The binder covers a patch of Protein yippee-like made mostly of loops, with helical segments and a little strand alongside. This surface mixes charged and small polar side chains with aromatic and aliphatic ones. The binder is a 63-residue minibinder with two helices.

Target sequence: MKSEEPLAAADLTAAPVFRTSAIKMGRIFLDHIGGTRLFSCANCDTILTNRSELISTRFTGATGRAFLFNKVVNLQYSEVQDRVMLTGRHMVRDVSCKNCNSKLGWIYEFATEDSQRYKEGRVILERALVRESEGFEEHVPSDNS

Starting binder sequence: QPPVTAEDVLKAAEDFIYMGNELIGALKQAAKKGELWNADVEQAYKNLMEALRELMEAIREYQ

This is the structural model for those sequences.
Amino acid sequence: MKSEEPLAAADLTAAPVFRTSAIKMGRIFLDHIGGTRLFSCANCDTILTNRSELISTRFTGATGRAFLFNKVVNLQYSEVQDRVMLTGRHMVRDVSCKNCNSKLGWIYEFATEDSQRYKEGRVILERALVRESEGFEEHVPSDNS
Amino acid sequence: QPPVTAEDVLKAAEDFIYMGNELIGALKQAAKKGELWNADVEQAYKNLMEALRELMEAIREYQ
């Protein structure tokens, strides 16, 4: 039995318009995500995700290569937008760093083509807009044998 | 560099499968335009082949 709530990004789904100013408080509460090989905002170093959440490096965004992740924390979300992509029509939201507001990528909300549904709920971060770091060593040895 | 793990192989296999889905998407969009093979399909195909090569490398190194 787990009562884990969606990360701070999910808070935006219930927030009415009049609550947006409360989200911009002077102190920003950041979520923690551990692991090795961390990805952080290139502008402010806020931790966003880790390598274990990385699904694919073969996507493309406005700045070049982009990474698809299963789970990313510490994001702000734009309104939903229709976007026609190389693989069909999608509904997406732009994502930005919760701490510094720098644009980072987008989240797939809905894909019209069945072959594209695997992207739904998953986040693109553009490689140029994030920084990779070692974080904690991957704890379980990969057998070193 | 750390040795390749079973999780690494699994992730490479999933990436390969997902790139197959990208190719299917590109093919469907091309078909809607009356095209068999266009630049988008070509790129999706190249991504799929690269994902396959990386999966094969992961399998060899996992041994």

Every structure here is computed, and every binding outcome is a prediction drawn from a modelled interface, not a measurement. Substitutions are always in the binder, and each trial is built on and compared with the current lead, which at first is the starting design.

## Trial 1: Position 22

Glu22, in the first helix, packs against the target's Phe59 and Thr87, hydrogen-bonds to Tyr118 and forms a salt bridge with Lys119. Is there a predicted binding penalty from Glu22 to Tyr?

Result: Yes, a large one. The model cannot place the variant reliably. A bulky, neutral ring probably suits this site poorly, since it cannot pair with the lysine's charge.

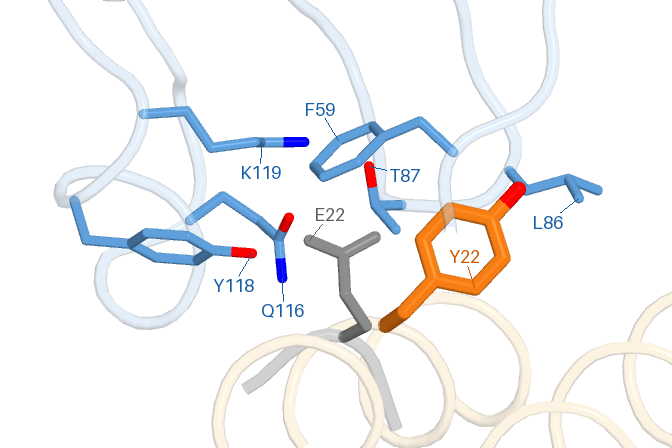
Glu22 to Tyr near the target's Phe59, Tyr118 and Lys119, with the old side chain gray, the new one orange and target residues blue. Dashes in these pictures mark polar contacts in a single prediction; the description keeps to bonds found in a majority of the models.

## Trial 2: Positions 2 and 54

Pro2, in a loop, has no steady target contact, while Glu54, in the second helix, pairs with the target's Arg58. How does Pro2 to Lys with Glu54 to Lys compare with the current lead?

Result: Its predicted affinity falls far short. No dependable pose emerges. Repulsion between the new Lys54 and Arg58 is plausible, though neither substitution is tested alone.

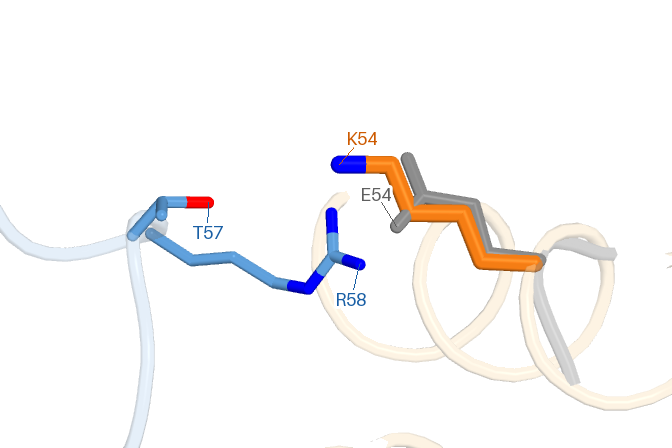
Glu54 to Lys, overlaid on the earlier pose, with the target's Thr57 and Arg58.

## Trial 3: Positions 2 and 25

Pro2 lies clear of the target, and Gly25, in the first helix, grazes the target's Thr87, Ser115 and Gln116. With Pro2 to Asp and Gly25 to Gln, does predicted binding drop?

Result: Yes, steeply. The binder's placement becomes uncertain. Glutamine may crowd a close approach that glycine allows, but Asp2 could also contribute.

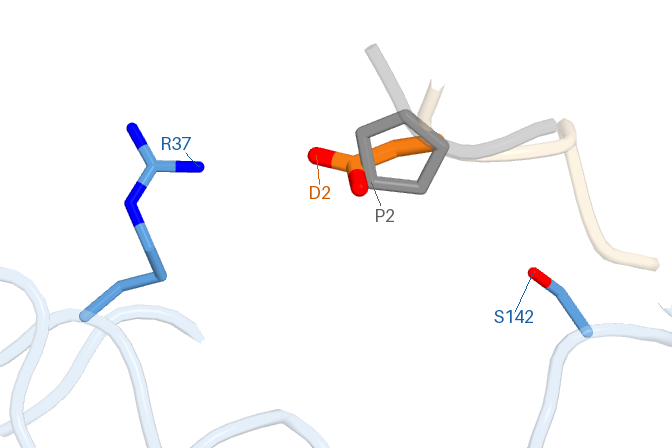
Pro2 to Asp, overlaid on the earlier pose, with the target's Arg37 and Ser142.

## Trial 4: Position 22

Glu22 reaches the target's Tyr118 and Lys119 with its carboxylate. What is the verdict on Glu22 to Asp?

Result: Very unfavourable, with much weaker predicted binding. The model settles on no clear pose. Aspartate keeps the charge but is one carbon shorter, which may matter in this particular design.

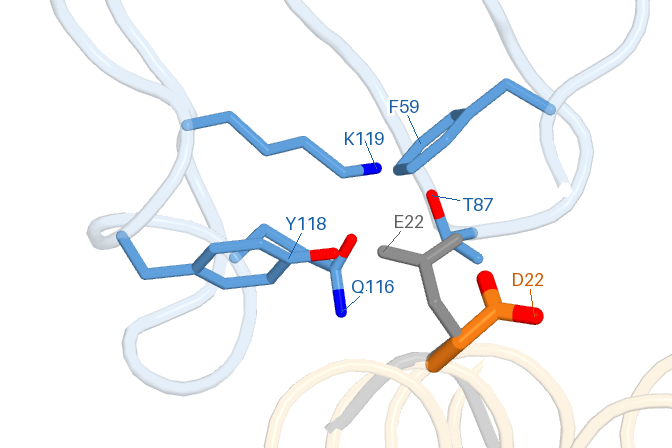
Glu22 to Asp, overlaid on the earlier pose, with the target's Tyr118 and Lys119.

## Trial 5: Position 11

Lys11, in the first helix, hydrogen-bonds to the backbone of the target's Ser52 and Leu54 and rests against Ser52. Does Lys11 to Glu carry a predicted penalty?

Result: Yes, a heavy one. No trustworthy complex is found. Lysine can donate hydrogen bonds to backbone carbonyls, whereas a carboxylate would likely repel them.

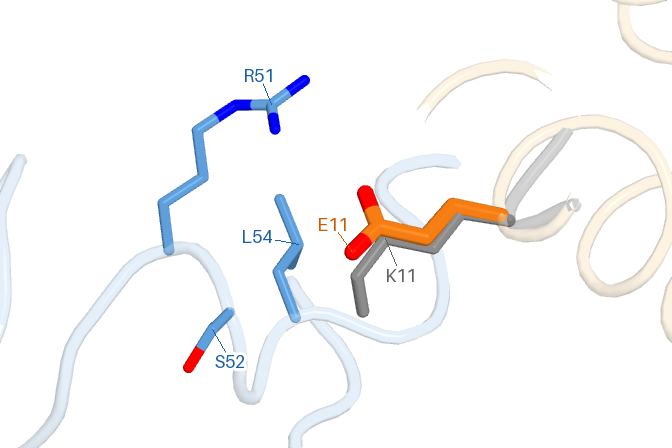
Lys11 to Glu, overlaid on the earlier pose, with the target's Ser52 and Leu54.

## Trial 6: Positions 8 and 15

In the first helix, Asp8 pairs with the target's Arg51, while Asp15 packs against and hydrogen-bonds to Ser56 and pairs with Arg58. How does Asp8 to Gly with Asp15 to Glu compare?

Result: It falls short of the current lead in predicted affinity. Glu15 keeps the aspartate's contacts, but Gly8 loses Arg51. The binder's Glu50 gains a salt bridge to Arg58 as Ala51 loses touch with it. Gly8 is the likelier cause, especially since glycine tends to destabilize helices.

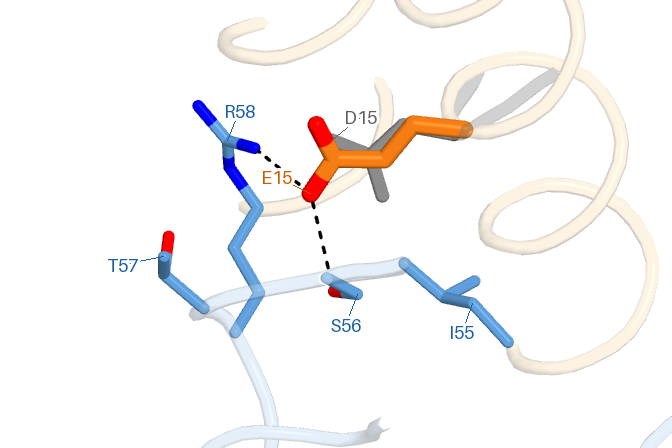
Asp15 to Glu with the target's Ser56 and Arg58.

## Trial 7: Positions 8 and 50

Asp8 pairs with the target's Arg51, and Glu50, in the second helix, just brushes Arg58. With Asp8 to Asn and Glu50 to Lys, does modelled binding drop?

Result: Yes, sharply. The pose is unresolved. Both substitutions remove negative charge near an arginine, so either could be responsible.

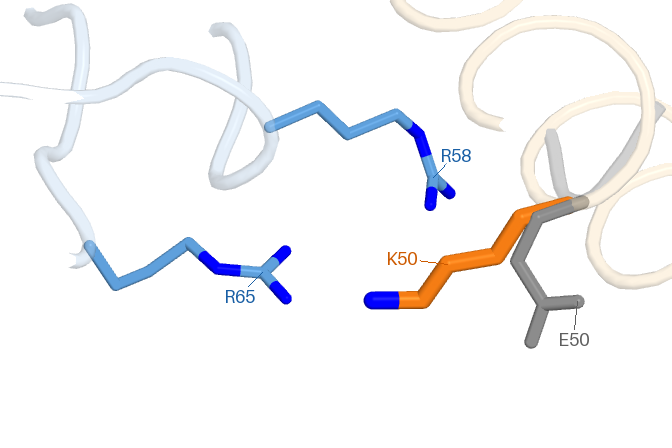
Glu50 to Lys, overlaid on the earlier pose, with the target's Arg58 and Arg65.

## Trial 8: Positions 26 and 29

In the first helix, Ala26 lightly touches the target's Leu86 and Thr87, and Gln29 lies against Thr87 and Gly88. What is the verdict on Ala26 to Ser with Gln29 to Asn?

Result: Unfavourable, with far weaker predicted binding. The model finds no convincing placement. This target loop may prefer longer or less polar partners, though the two effects cannot be separated.

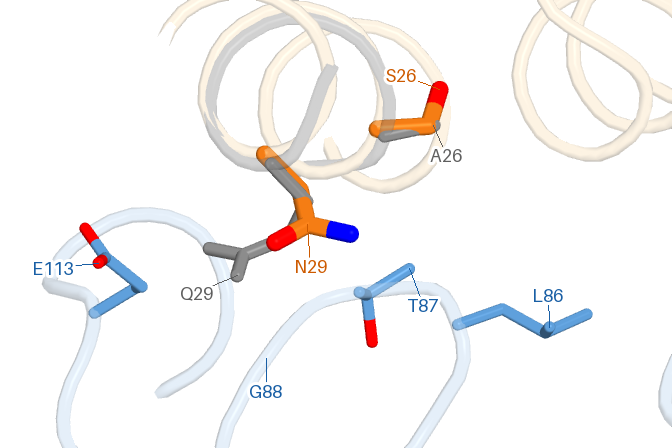
Gln29 to Asn and Ala26 to Ser, overlaid on the earlier pose, with the target's Leu86, Thr87 and Gly88.

## Trial 9: Positions 5 and 18

Thr5, in a loop, makes no lasting contact, while Tyr18, in the first helix, packs against the target's Ile55 and Tyr118. Is any penalty predicted from Thr5 to Trp with Tyr18 to Trp?

Result: None, and no bonus either, so the current lead stays. Trp5 remains free, and Trp18 adds the target's Leu68 and Lys119 to the tyrosine's partners. The binder's Lys28 gains a hydrogen bond to Ser115, but Glu22 loses its bond to Tyr118 and Ile24 leaves Ser115. Gains and losses may cancel.

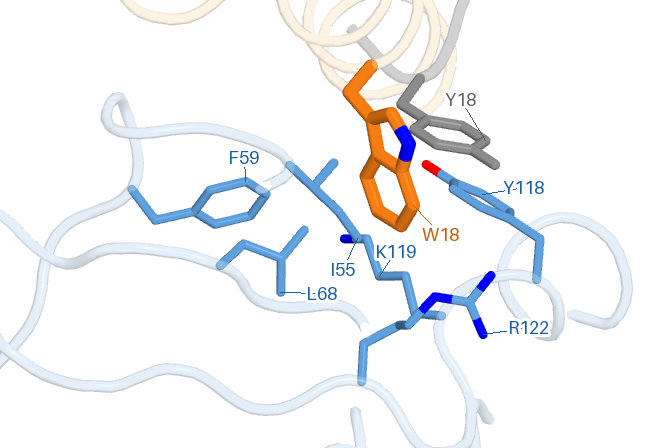
Tyr18 to Trp with the target's Ile55, Leu68, Tyr118 and Lys119.

## Trial 10: Positions 11 and 18

Lys11 bonds to the target's backbone at Ser52 and Leu54, and Tyr18 meets Ile55 and Tyr118. How does Lys11 to Asp with Tyr18 to Trp compare?

Result: It lies far below the current lead in predicted affinity. No reliable arrangement appears. Asp11 is the main suspect, since trial 9 tolerates Trp18 and trial 5 suffers from an acid at position 11.

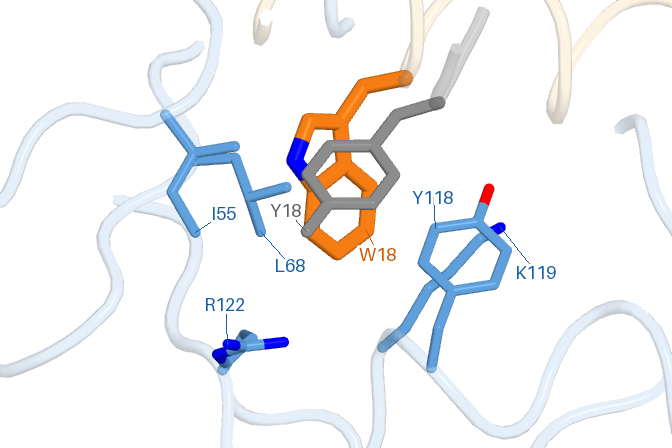
Tyr18 to Trp with the target's Ile55, Tyr118 and Arg122.

## Trial 11: Position 21

Asn21, in the first helix, packs against the target's Ser115 and Tyr118 and has a backbone hydrogen bond with Gln116. With Asn21 to Asp, does predicted binding drop?

Result: Yes, greatly. The model is unsure where the binder sits. The shape hardly changes, which suggests a cost for burying negative charge beside the target's aromatic ring.

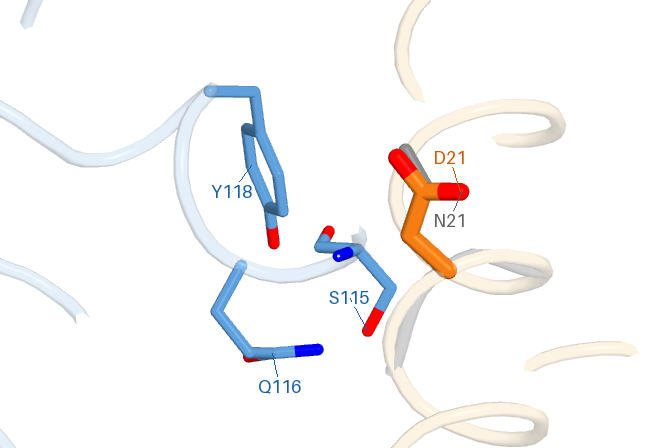
Asn21 to Asp, overlaid on the earlier pose, with the target's Ser115, Gln116 and Tyr118.

## Trial 12: Positions 3 and 24

Pro3, in a loop, has no consistent contact, and Ile24, in the first helix, leans on the target's Ser115. What is the verdict on Pro3 to Ile with Ile24 to Val?

Result: Strongly unfavourable for predicted binding. The pose is doubtful, and the modest original contacts do not explain so large a loss.

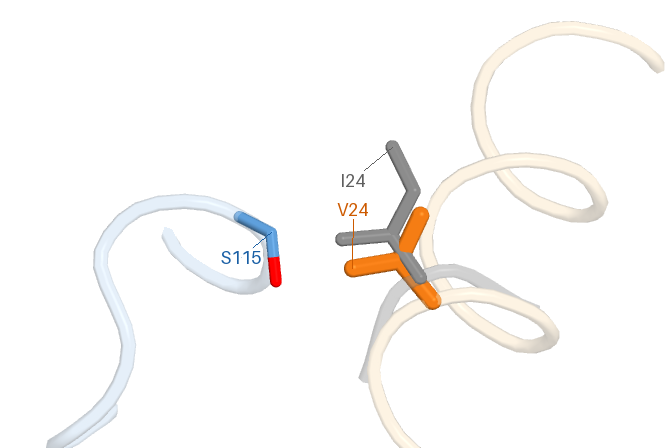
Ile24 to Val with the target's Ser115.

## Trial 13: Positions 25 and 47

Gly25 skims the target's Thr87, Ser115 and Gln116, while Asn47, in the second helix, packs against Arg58. Is a penalty expected from Gly25 to Thr with Asn47 to Lys?

Result: Yes, a severe one. No well-defined complex emerges. Crowding at position 25 and positive charge beside Arg58 are both possible causes.

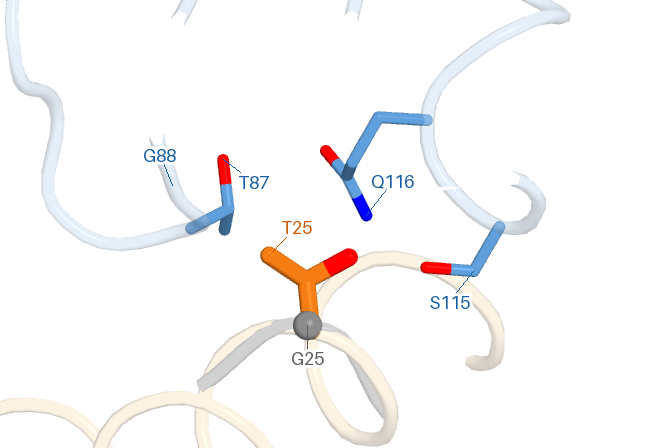
Gly25 to Thr, overlaid on the earlier pose, with the target's Thr87, Ser115 and Gln116.

## Trial 14: Position 21

Asn21 sits against the target's Ser115 and Tyr118, with a backbone hydrogen bond to Gln116. How does Asn21 to Leu compare?

Result: It outperforms the current lead in predicted affinity and takes its place. Leu21 keeps the backbone bond and the packing with Tyr118, though not with Ser115. A nonpolar side chain is probably easier to bury against the ring, which also fits the aspartate result.

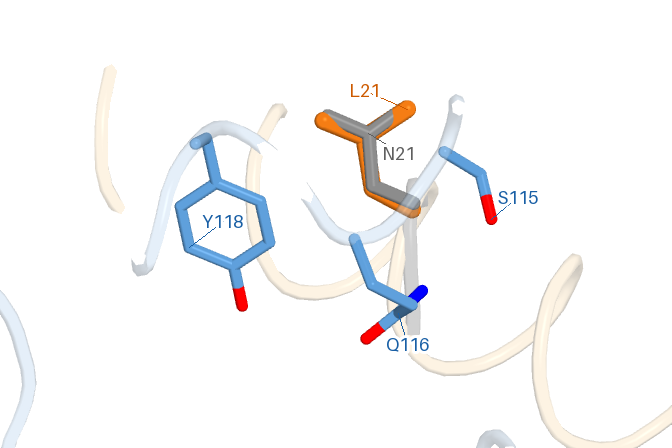
Asn21 to Leu with the target's Ser115, Gln116 and Tyr118.

## Trial 15: Positions 15 and 29

In the Leu21 design, Asp15 engages the target's Ser56 and Arg58, while Gln29 packs against Thr87 and Gly88 and hydrogen-bonds to Glu113. With Asp15 to Glu and Gln29 to Met, does predicted binding drop?

Result: No, it climbs, and both substitutions join the current lead. Glu15 preserves the old contacts, and Met29 keeps the packing but gives up the hydrogen bond. The binder's Lys28 now pairs with Glu113 and Leu21 reaches Ser115, while Lys11 stops packing against Ser52 and Ala51 leaves Arg58. Nonpolar packing and the new salt bridge may help, but neither substitution can take sole credit.

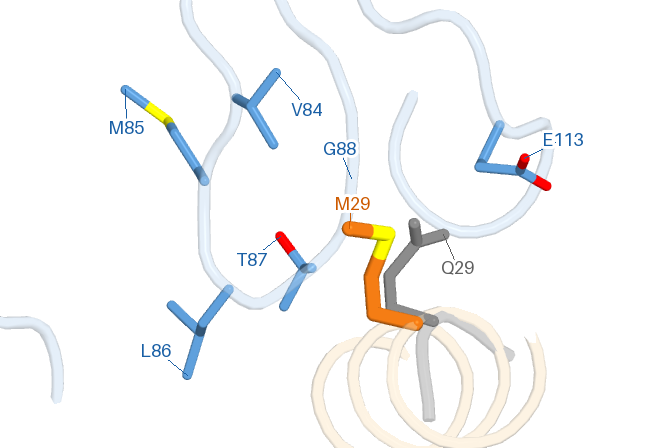
Gln29 to Met with the target's Thr87, Gly88 and Glu113.

## Trial 16: Position 22

Glu22 still meets the target's Phe59, Thr87, Tyr118 and Lys119. What is the verdict on Glu22 to His?

Result: Unfavourable, with much weaker predicted binding. His22 keeps the packing against Phe59 and Thr87 but loses the bonds to Tyr118 and Lys119. Leu21 slips off Ser115, while Glu15 gains contacts with the target's Thr57 backbone and Arg58. Packing alone apparently cannot replace the carboxylate.

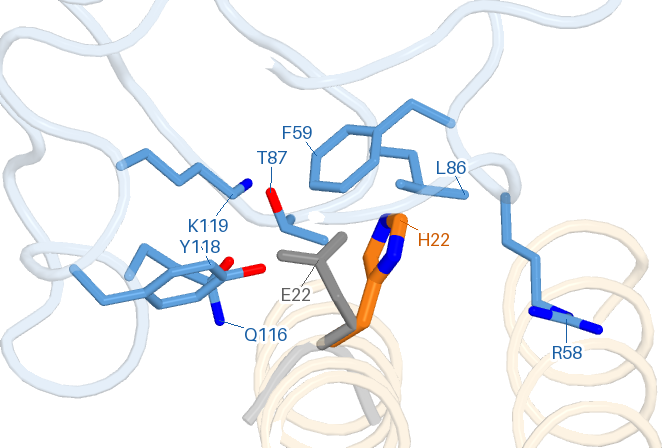
Glu22 to His with the target's Phe59, Thr87, Tyr118 and Lys119.

## Trial 17: Positions 22 and 40

Glu22 has those same partners, and Asp40, in the second helix, rests against the target's Leu86. Is there a predicted penalty from Glu22 to Asp with Asp40 to Glu?

Result: None, nor any gain, so the current lead stays. Asp22 keeps Thr87, Tyr118 and Lys119, and Glu40 keeps Leu86, but neither Asp22 nor the binder's Met19 packs against Phe59. Unlike in trial 4, aspartate is tolerated, perhaps because of the three substitutions carried forward, or because of Glu40.

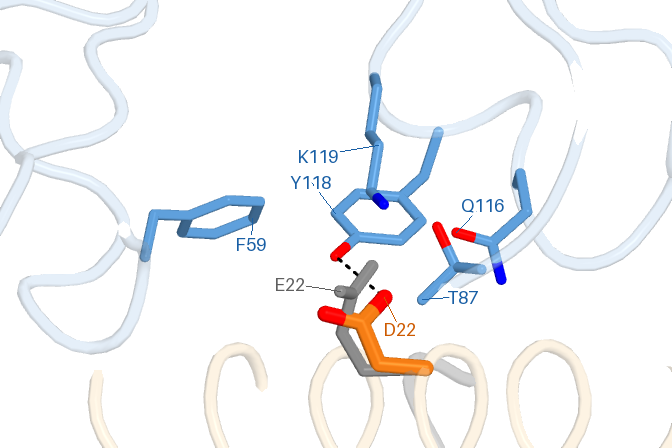
Glu22 to Asp with the target's Thr87, Tyr118 and Lys119.

## What this target wants

The best design comes from trial 15 and carries Asp15 to Glu, Asn21 to Leu and Gln29 to Met. Its interface is modelled with confidence, and its predicted binding is far better than the starting design's.

Final binder sequence: QPPVTAEDVLKAAEEFIYMGLELIGALKMAAKKGELWNADVEQAYKNLMEALRELMEAIREYQ

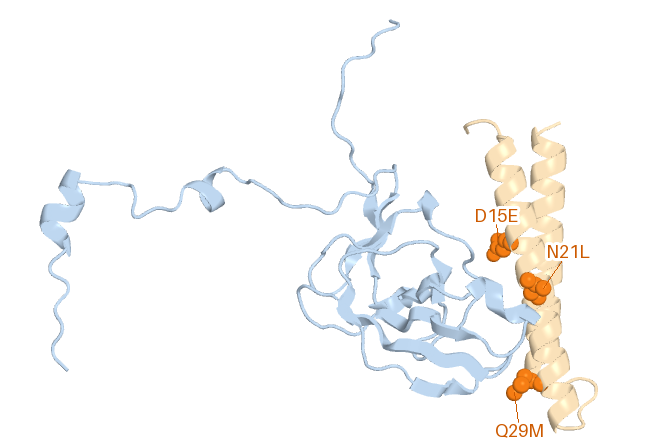
The final complex, with the target pale blue, the binder pale orange and side chains that differ from the start as orange spheres.

The binder's first helix carries most of the interface. The predictions favor lysine at position 11 for the target's backbone, an aromatic ring at 18 and leucine at 21 against Tyr118, and an acid at 22 for Tyr118 and Lys119, with glutamate the safer choice. Glu15 and Met29 are favored as a pair. In the final model, the binder's Met19 packs against the target's Arg58 and Phe59, and its Lys28 and Lys32 pair with Glu113.

The target's Arg58 draws the binder's Glu15, Asn47, Glu50 and Glu54 around it, so acidic or neutral polar side chains appear to suit that area. The predictions argue against acids at positions 11 and 21 and aromatic rings at 22. More tentatively, since these are only tested in pairs, they disfavor lysines near Arg58, losing the acid at position 8 and enlarging Gly25.